Fitting an antibody to a RelE/ParE family toxin

How does an antibody hold a surface that is greasy in one place, charged in another and little more than backbone in between? That is the problem posed by this site on a bacterial RelE/ParE family toxin, from a type II toxin-antitoxin system. Covering it means displacing water, and any polar group that loses its water needs a new partner.

The target sequence is: MKKIRAVFYKTTGGIEPVREFLKEHSAPDKRIVGADIATVEFGWPIGMPTCKPLGEGLWEVRSNISDGRIVRIIFCIINGQMILLHGFIKKDRKTPKVDLDLAKHRKKELQ

The starting antibody Fv is: VH: EVTLKESGPALVKPTQTLTLTCTFSGFSLSNEDIGVGWIRQPPGKALEWLANIFWFDSKSYNPSLKNRLTISKDTSKNQVVLTMTNMDPVDTATYYCARTGQWVPDVWGQGTMVTVSS VL: DIQMTQSPSSLSASVGDRVTITCLASEDIEDTPAWYQQKPGKAPKLLIYAADTLQSGVPSRFSGSGSGTDYTLTISSLQPEDFATYYCQQSYTKPLTFGGGTKVEIK

This is the structural model for those sequences.
């Protein structure tokens, strides 16, 4: 049924940064993010408005949550899994370099 | 080293079905979000995307041609096959297969010229 | 469908010249274009992806820039091997579309 399956990136210390990031949000906002992640899982490969290609094997899924905010989650695909690398909120359409570089680092660790 | 090579007939008559095979090496369709796409180029004209296929058998087609195109893969043979029905002289072009990452064809085959005439 | 309009369609330049090729997308493509070089009888070669990221093995005289709908490929000092046709391509949404090409010829 699912084309790919979302999993959380885990640090060497056992922390799942995207899971912790999502816990900072309300239950309704988390449901919106979860629904968008599921859209990617069932519909992959999928383009804008849901997923933006960032280059170097990185992708961004976007969720419109409460108060006009946009949650952005950077992920990669490894062995049929959608690895959720980094989550953040920014107003700019362009992915900030600091967030992109963090995701690049985490992806490299998995390889 | 990543390579791709197209094979199939050089000459096809109008109304016939074209079948092209892309044989590749140096990567596997069982890896990550990598796929294989087909792009064509009529003589002296611009490139036109036809179709992509990815590891999980997800297929995408150019909507203007979707009724005529079928893409499939054989991961055990490292092959991707494109079938295009009801060929017409306007379909005369060089057909390329290419490794595609994030919708960007990054390594291309040499291409195969297909002429459609009576 | 997103239309990609390249300009100019052709240009003449000398070795050492700075060459600029533009690509205009019919809608915002959020820094996703790629640029290709194609020599006669050969397959296209990827130069730039994600608007400004240089593909491995491509000389640093090639660069990409732009945002929104307007994108540019620049060759800072044209070399003899750079005489070719150049294409932009958007990877923002399906169908994938290419520009009409820009032929760079020896003056």

Every structure and every change in binding here is computed rather than measured. HC and LC mark the antibody's heavy and light chains, each numbered sequentially, and residues with neither label belong to the target. Each variant is built on the best design so far, the incumbent, and compared with it.

With HC F54→W and LC K94→Q made together, binding is expected to increase over the starting design. The start has no reliable modelled placement, so its contacts are unknown. In the variant, HC W54 in CDR-H2 rests on the target's P45, and LC Q94 in CDR-L3 hydrogen bonds to the backbone of G47. Aromatic rings suit proline and amides suit exposed backbone, but neither swap can be credited alone. Both carry forward in the new incumbent.

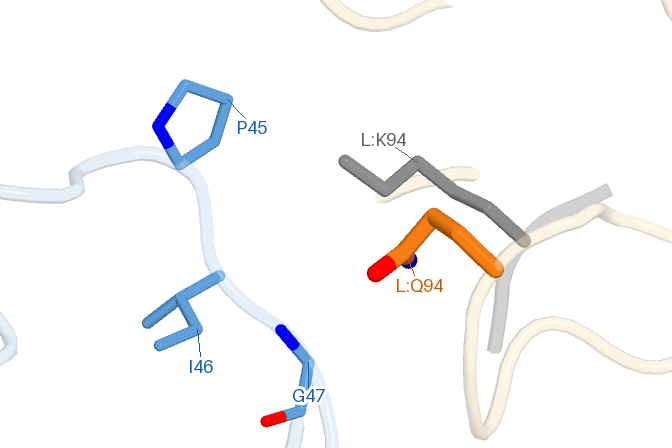
LC K94→Q, with the old side chain in gray, the new one in orange, and target P45, I46 and G47 in blue. Here and below, any dashes link polar atoms that lie close in one sampled model; the text follows the consensus of the predictions, so the two can differ.

In simulations of the complex, the LC Y92→R variant is predicted to bind about as favorably as the incumbent. The tyrosine lies against M48, with a hydrogen bond joining their backbones. Arginine instead bonds to the backbone of P49 and C51 and leans on K52, while LC E30 loses its salt bridge to K52 and several HC contacts shift. The gains and losses seem to cancel, and the tyrosine stays.

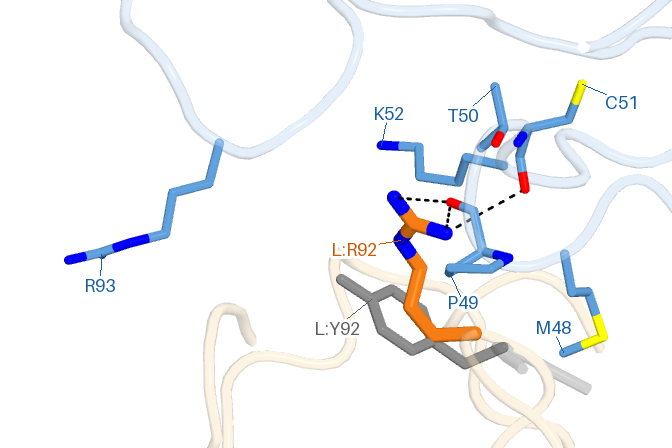
LC Y92→R beside the target stretch from M48 to K52, along with R93.

The LC D31→S swap loosens the antibody's predicted hold. This CDR-L1 aspartate forms a salt bridge with the target's K94, whereas serine finds no lasting partner. A small neutral hydroxyl is probably a poor substitute for a negative charge facing lysine, and the incumbent stands.

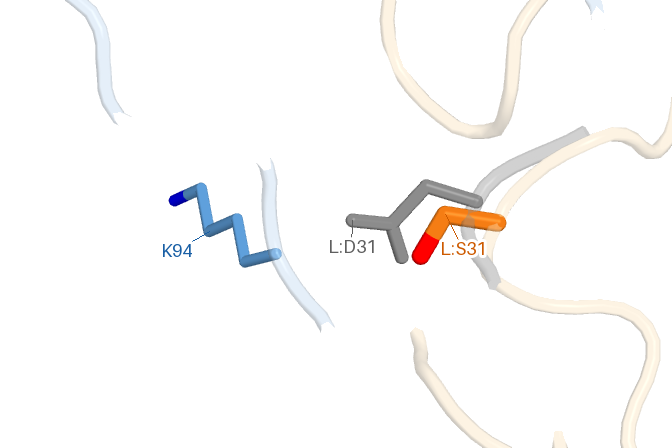
LC D31→S beside target K94.

For HC D33→T with HC W54→M, the predicted outcome is a large loss of affinity. In the incumbent, HC D33 in CDR-H1 touches W59 and hydrogen bonds to it, while HC W54 covers P45. The variant cannot be placed on the target with confidence. Losing the carboxylate, the broad ring or both could be responsible, and neither swap is kept.

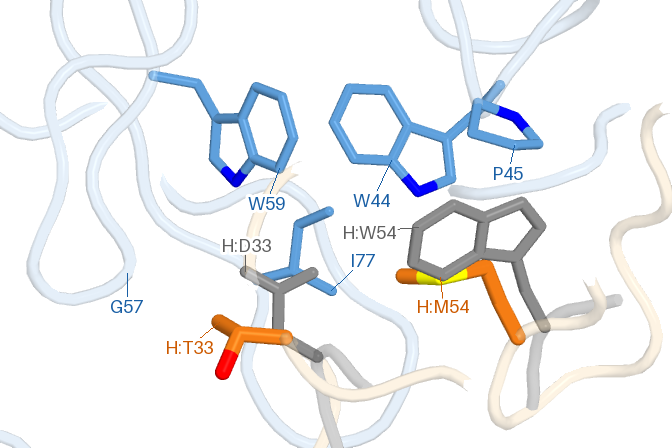
HC D33→T and HC W54→M, with target residues including P45 and W59.

Once LC E30→D is made, binding is expected to fall sharply. The CDR-L1 glutamate forms salt bridges with K52, R62 and R93, as well as a backbone hydrogen bond with K52. Aspartate has the same charge but is a carbon shorter, and it yields no dependable model of the complex. That suggests the charge has to reach far enough into this basic cluster. Glutamate stays.

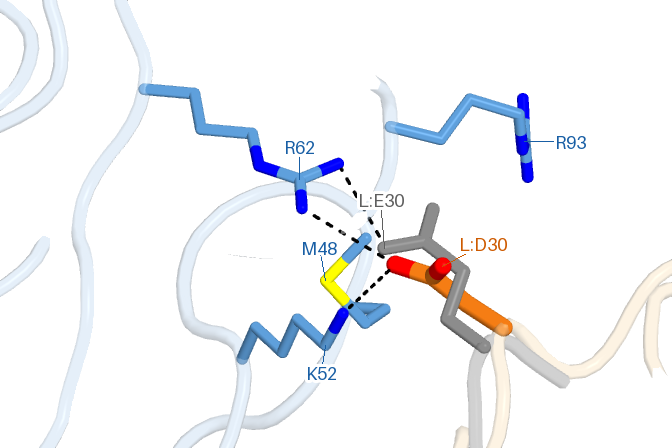
LC E30→D among target M48, K52, R62 and R93.

Modelled with the target, the HC W103→G variant is predicted to bind far less favorably than the incumbent. This CDR-H3 tryptophan sits against both P45 and W59, and without it the antibody has no convincing placement. Glycine removes the whole side chain and makes the loop more flexible, and either effect could be costly. The swap is dropped.

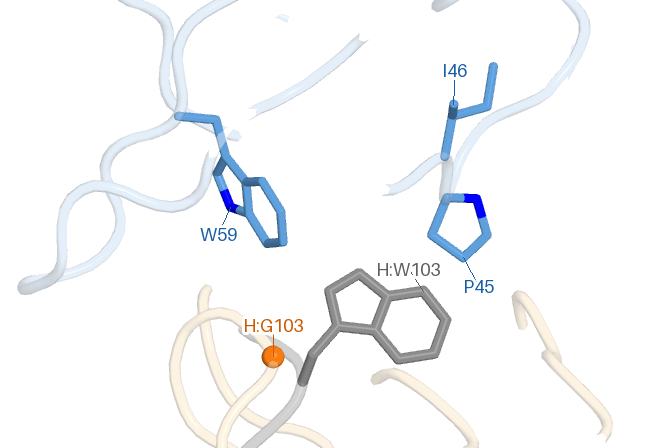
HC W103→G near target P45, I46 and W59.

Changing HC Q102→F leaves the computed hold much looser. The glutamine lies along P53, G55, G57 and W59, and hydrogen bonds to the backbone of G55, E56, G57 and L58. No trustworthy arrangement emerges with phenylalanine. Its ring cannot replace an amide's hydrogen bonds and may also crowd the loop, so the incumbent remains.

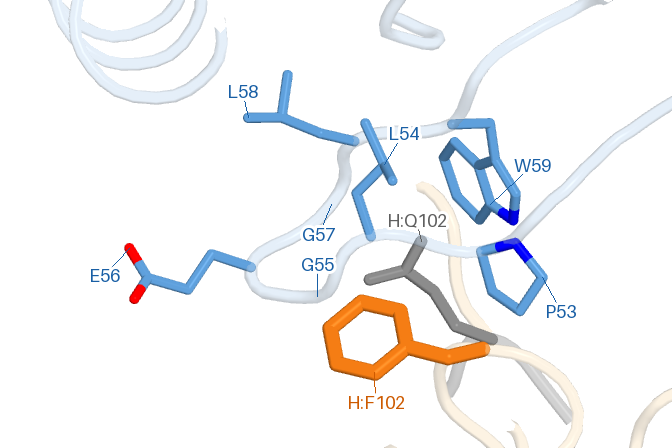
HC Q102→F against the target segment from P53 to W59.

For HC W55→Y, the prediction is essentially no change in affinity. The tryptophan touches I77, while tyrosine makes no persistent contact. Elsewhere, HC D33 gains a salt bridge to K107, HC F56 meets N79, and HC S58 trades its bond to the W44 backbone for contact with P45. These adjustments may make up for the smaller ring, but the incumbent keeps its tryptophan.

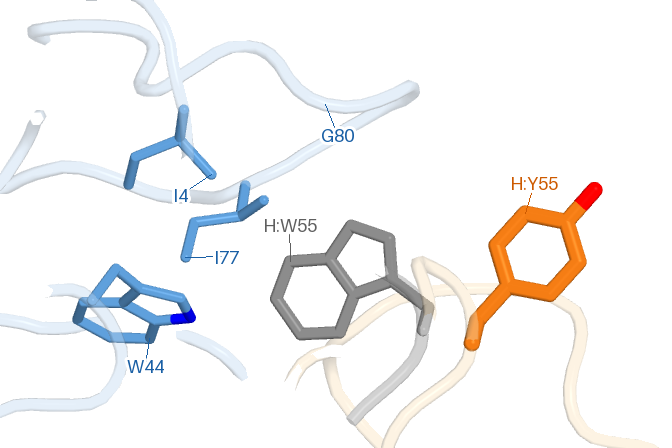
HC W55→Y near target I4, W44, I77 and G80.

With HC G101→Y in place, binding is expected to increase. The CDR-H3 glycine has no stable contact with the target, whereas tyrosine hydrogen bonds to the backbone of G57, in the loop that HC Q102 already holds. That added bond plausibly explains the gain, and replacing glycine may also steady CDR-H3. This variant becomes the incumbent.

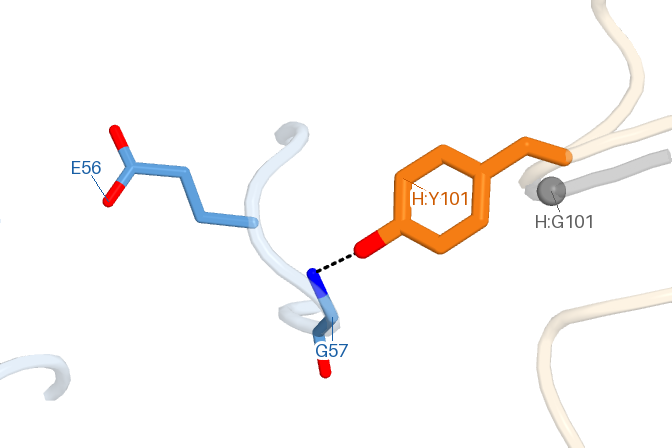
HC G101→Y beside target E56 and G57.

In simulations, the LC S91→Y variant is predicted to bind more favorably than the incumbent. Serine at this CDR-L3 position only grazes P53, but tyrosine settles against it. The larger side chain appears to close a gap, giving the nonpolar proline ring an aromatic surface to lie on. The swap carries forward.

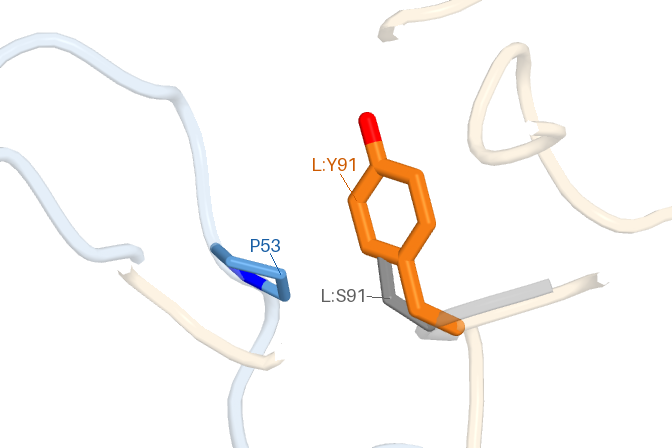
LC S91→Y beside target P53.

The LC E30→R swap makes the predicted grip far looser. In the current incumbent, the glutamate pairs with K52 and R62 and lies against R93. The arginine variant has no reliable bound structure to inspect, but repulsion is the likely cause, since it brings a positive charge to an already positive patch. It is set aside.

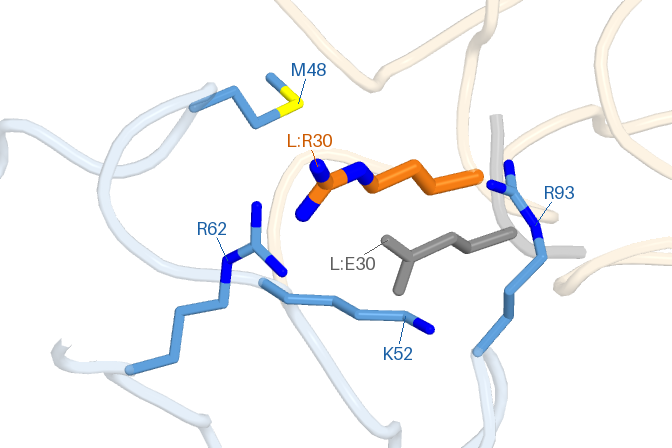
LC E30→R among target M48, K52, R62 and R93.

For LC E30→W, the computed result is a steep loss of affinity. Tryptophan does make contact with M48, R62 and R93, but the glutamate's salt bridges and its backbone bond with K52 are gone. LC D31 also loses its bridge to the target's K94, and HC Q102 its bonds to E56 and G57, although HC Y101 gains a bond to E56. Bulk apparently cannot stand in for charge pairing here, and the incumbent is unchanged.

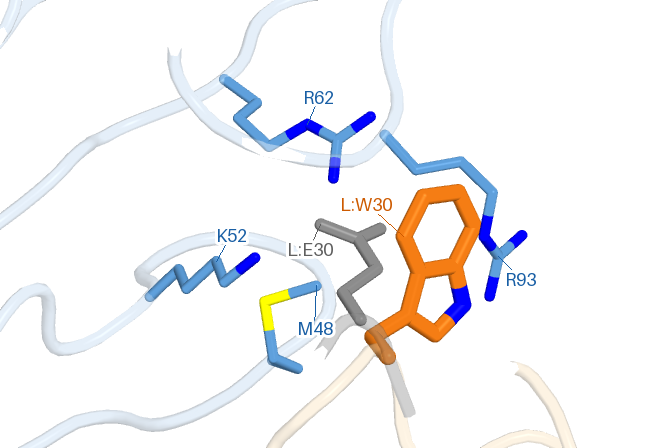
LC E30→W among target M48, K52, R62 and R93.

Once LC D31→T is introduced, binding is expected to decrease. Aspartate lies against the target's K94 and forms a salt bridge with it, while threonine merely brushes K52. Serine and threonine both give up that bridge and both fare worse, which points to the missing charge as the cause. Aspartate stays.

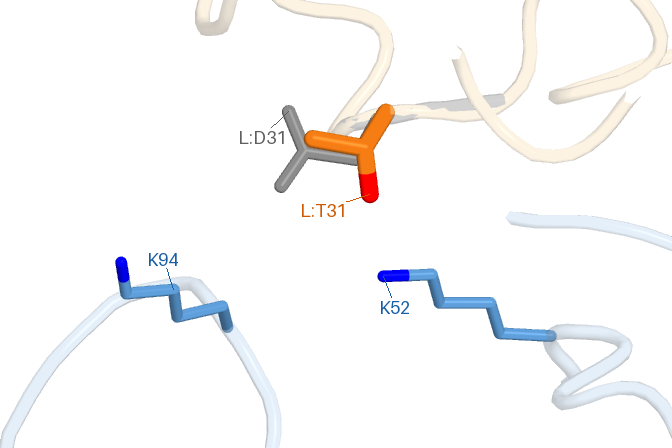
LC D31→T with target K52 and K94.

In the modelled complex, the HC F56→N variant is expected to bind more favorably than the incumbent. Phenylalanine in CDR-H2 rests on G80, whereas asparagine hydrogen bonds to the backbone of K3. HC S58 loses its contact with P45 along the way. A small amide with a backbone partner seems to suit this spot better than a large ring against glycine, and the variant takes over as incumbent.

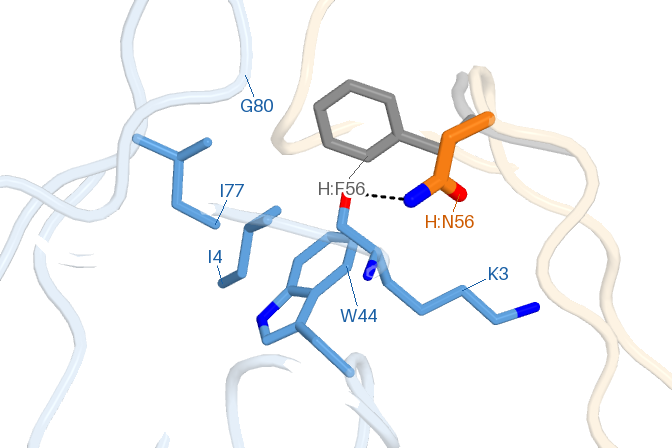
HC F56→N with target residues including K3, I4 and G80.

Combining HC Q102→E with LC Q94→F greatly loosens the predicted hold. Glutamate keeps the bonds to the E56 and G57 backbone but loses those to G55 and L58, perhaps because a carboxylate accepts hydrogen bonds without donating any. Phenylalanine only skims G47, where LC Q94 has a hydrogen bond. HC D33, HC N56 and HC Y101 lose their bonds too, though HC W103 touches more of the target. The cost cannot be divided between the swaps, and neither is kept.

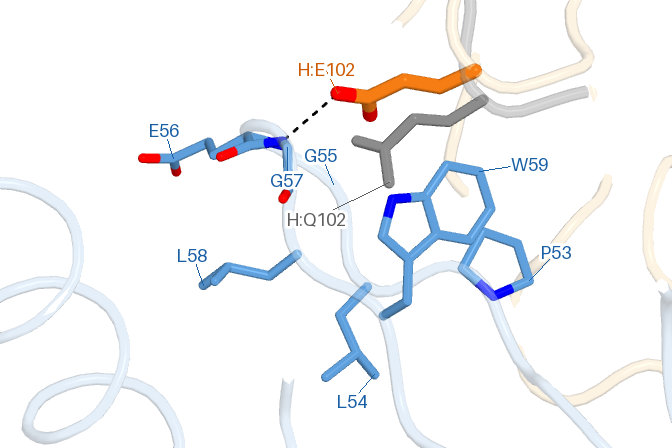
HC Q102→E against the target segment from P53 to W59.

For HC Q102→L, the predicted outcome is a large drop in affinity. Leucine is close to glutamine in size, but its side chain cannot bond to the backbone from G55 to L58, and the variant has no credible placement. Together with the phenylalanine result, this suggests that the position depends on the amide's chemistry more than on filling space. Glutamine stays.

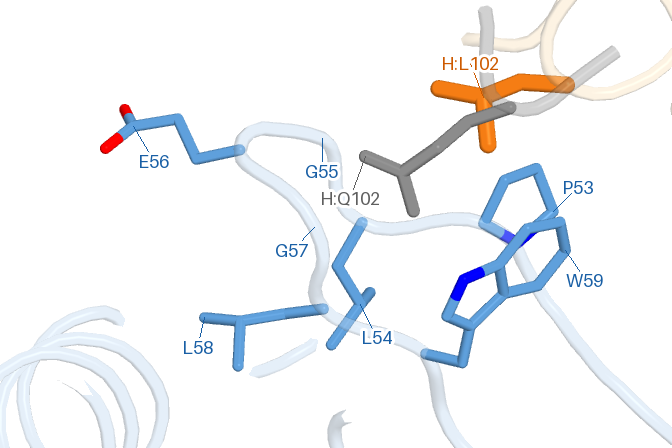
HC Q102→L against the target segment from P53 to W59.

The best design overall carries HC F54→W, HC F56→N, HC G101→Y, LC S91→Y and LC K94→Q. It is predicted to bind far better than the start, with a confidently modelled interface.

Its sequence is: VH: EVTLKESGPALVKPTQTLTLTCTFSGFSLSNEDIGVGWIRQPPGKALEWLANIWWNDSKSYNPSLKNRLTISKDTSKNQVVLTMTNMDPVDTATYYCARTYQWVPDVWGQGTMVTVSS VL: DIQMTQSPSSLSASVGDRVTITCLASEDIEDTPAWYQQKPGKAPKLLIYAADTLQSGVPSRFSGSGSGTDYTLTISSLQPEDFATYYCQQYYTQPLTFGGGTKVEIK

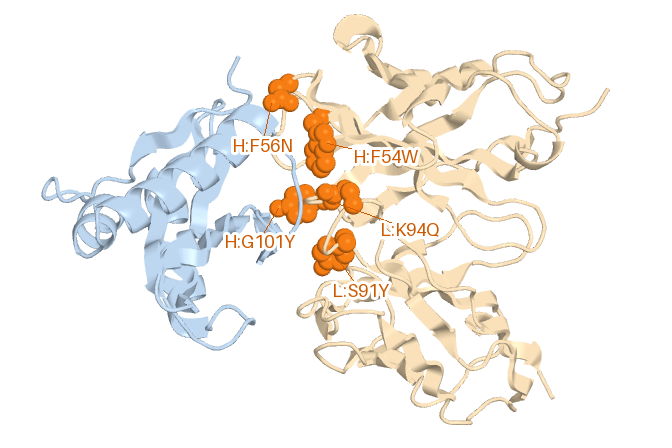
The whole final complex, with the target in pale blue, the antibody in pale orange and the side chains that differ from the start as orange spheres.

Across much of this site, the predictions favor side chains that hydrogen bond to the target's backbone. Glutamine at HC 102 holds the stretch from G55 to L58, helped by tyrosine at HC 101, and asparagine at HC 56 reaches K3. LC Q94 bonds to the G47 backbone and HC D33 to W59, though neither is tested alone.

Over the target's prolines, they favor aromatic rings: tryptophan at HC 103 against P45 and W59, and tyrosine at LC 91 against P53. HC W54 on P45 fits that pattern, but is only ever changed alongside another residue. Facing the basic patch, they favor acids, with glutamate at LC 30 to reach K52, R62 and R93, and aspartate at LC 31 for the target's K94.

HC 55 tolerates tyrosine and LC 92 tolerates arginine, with no predicted gain. The changes to avoid, on these predictions, are shortening, neutralizing or reversing the acid at LC 30, removing the charge at LC 31, stripping the ring from HC 103, and putting a greasy side chain at HC 102.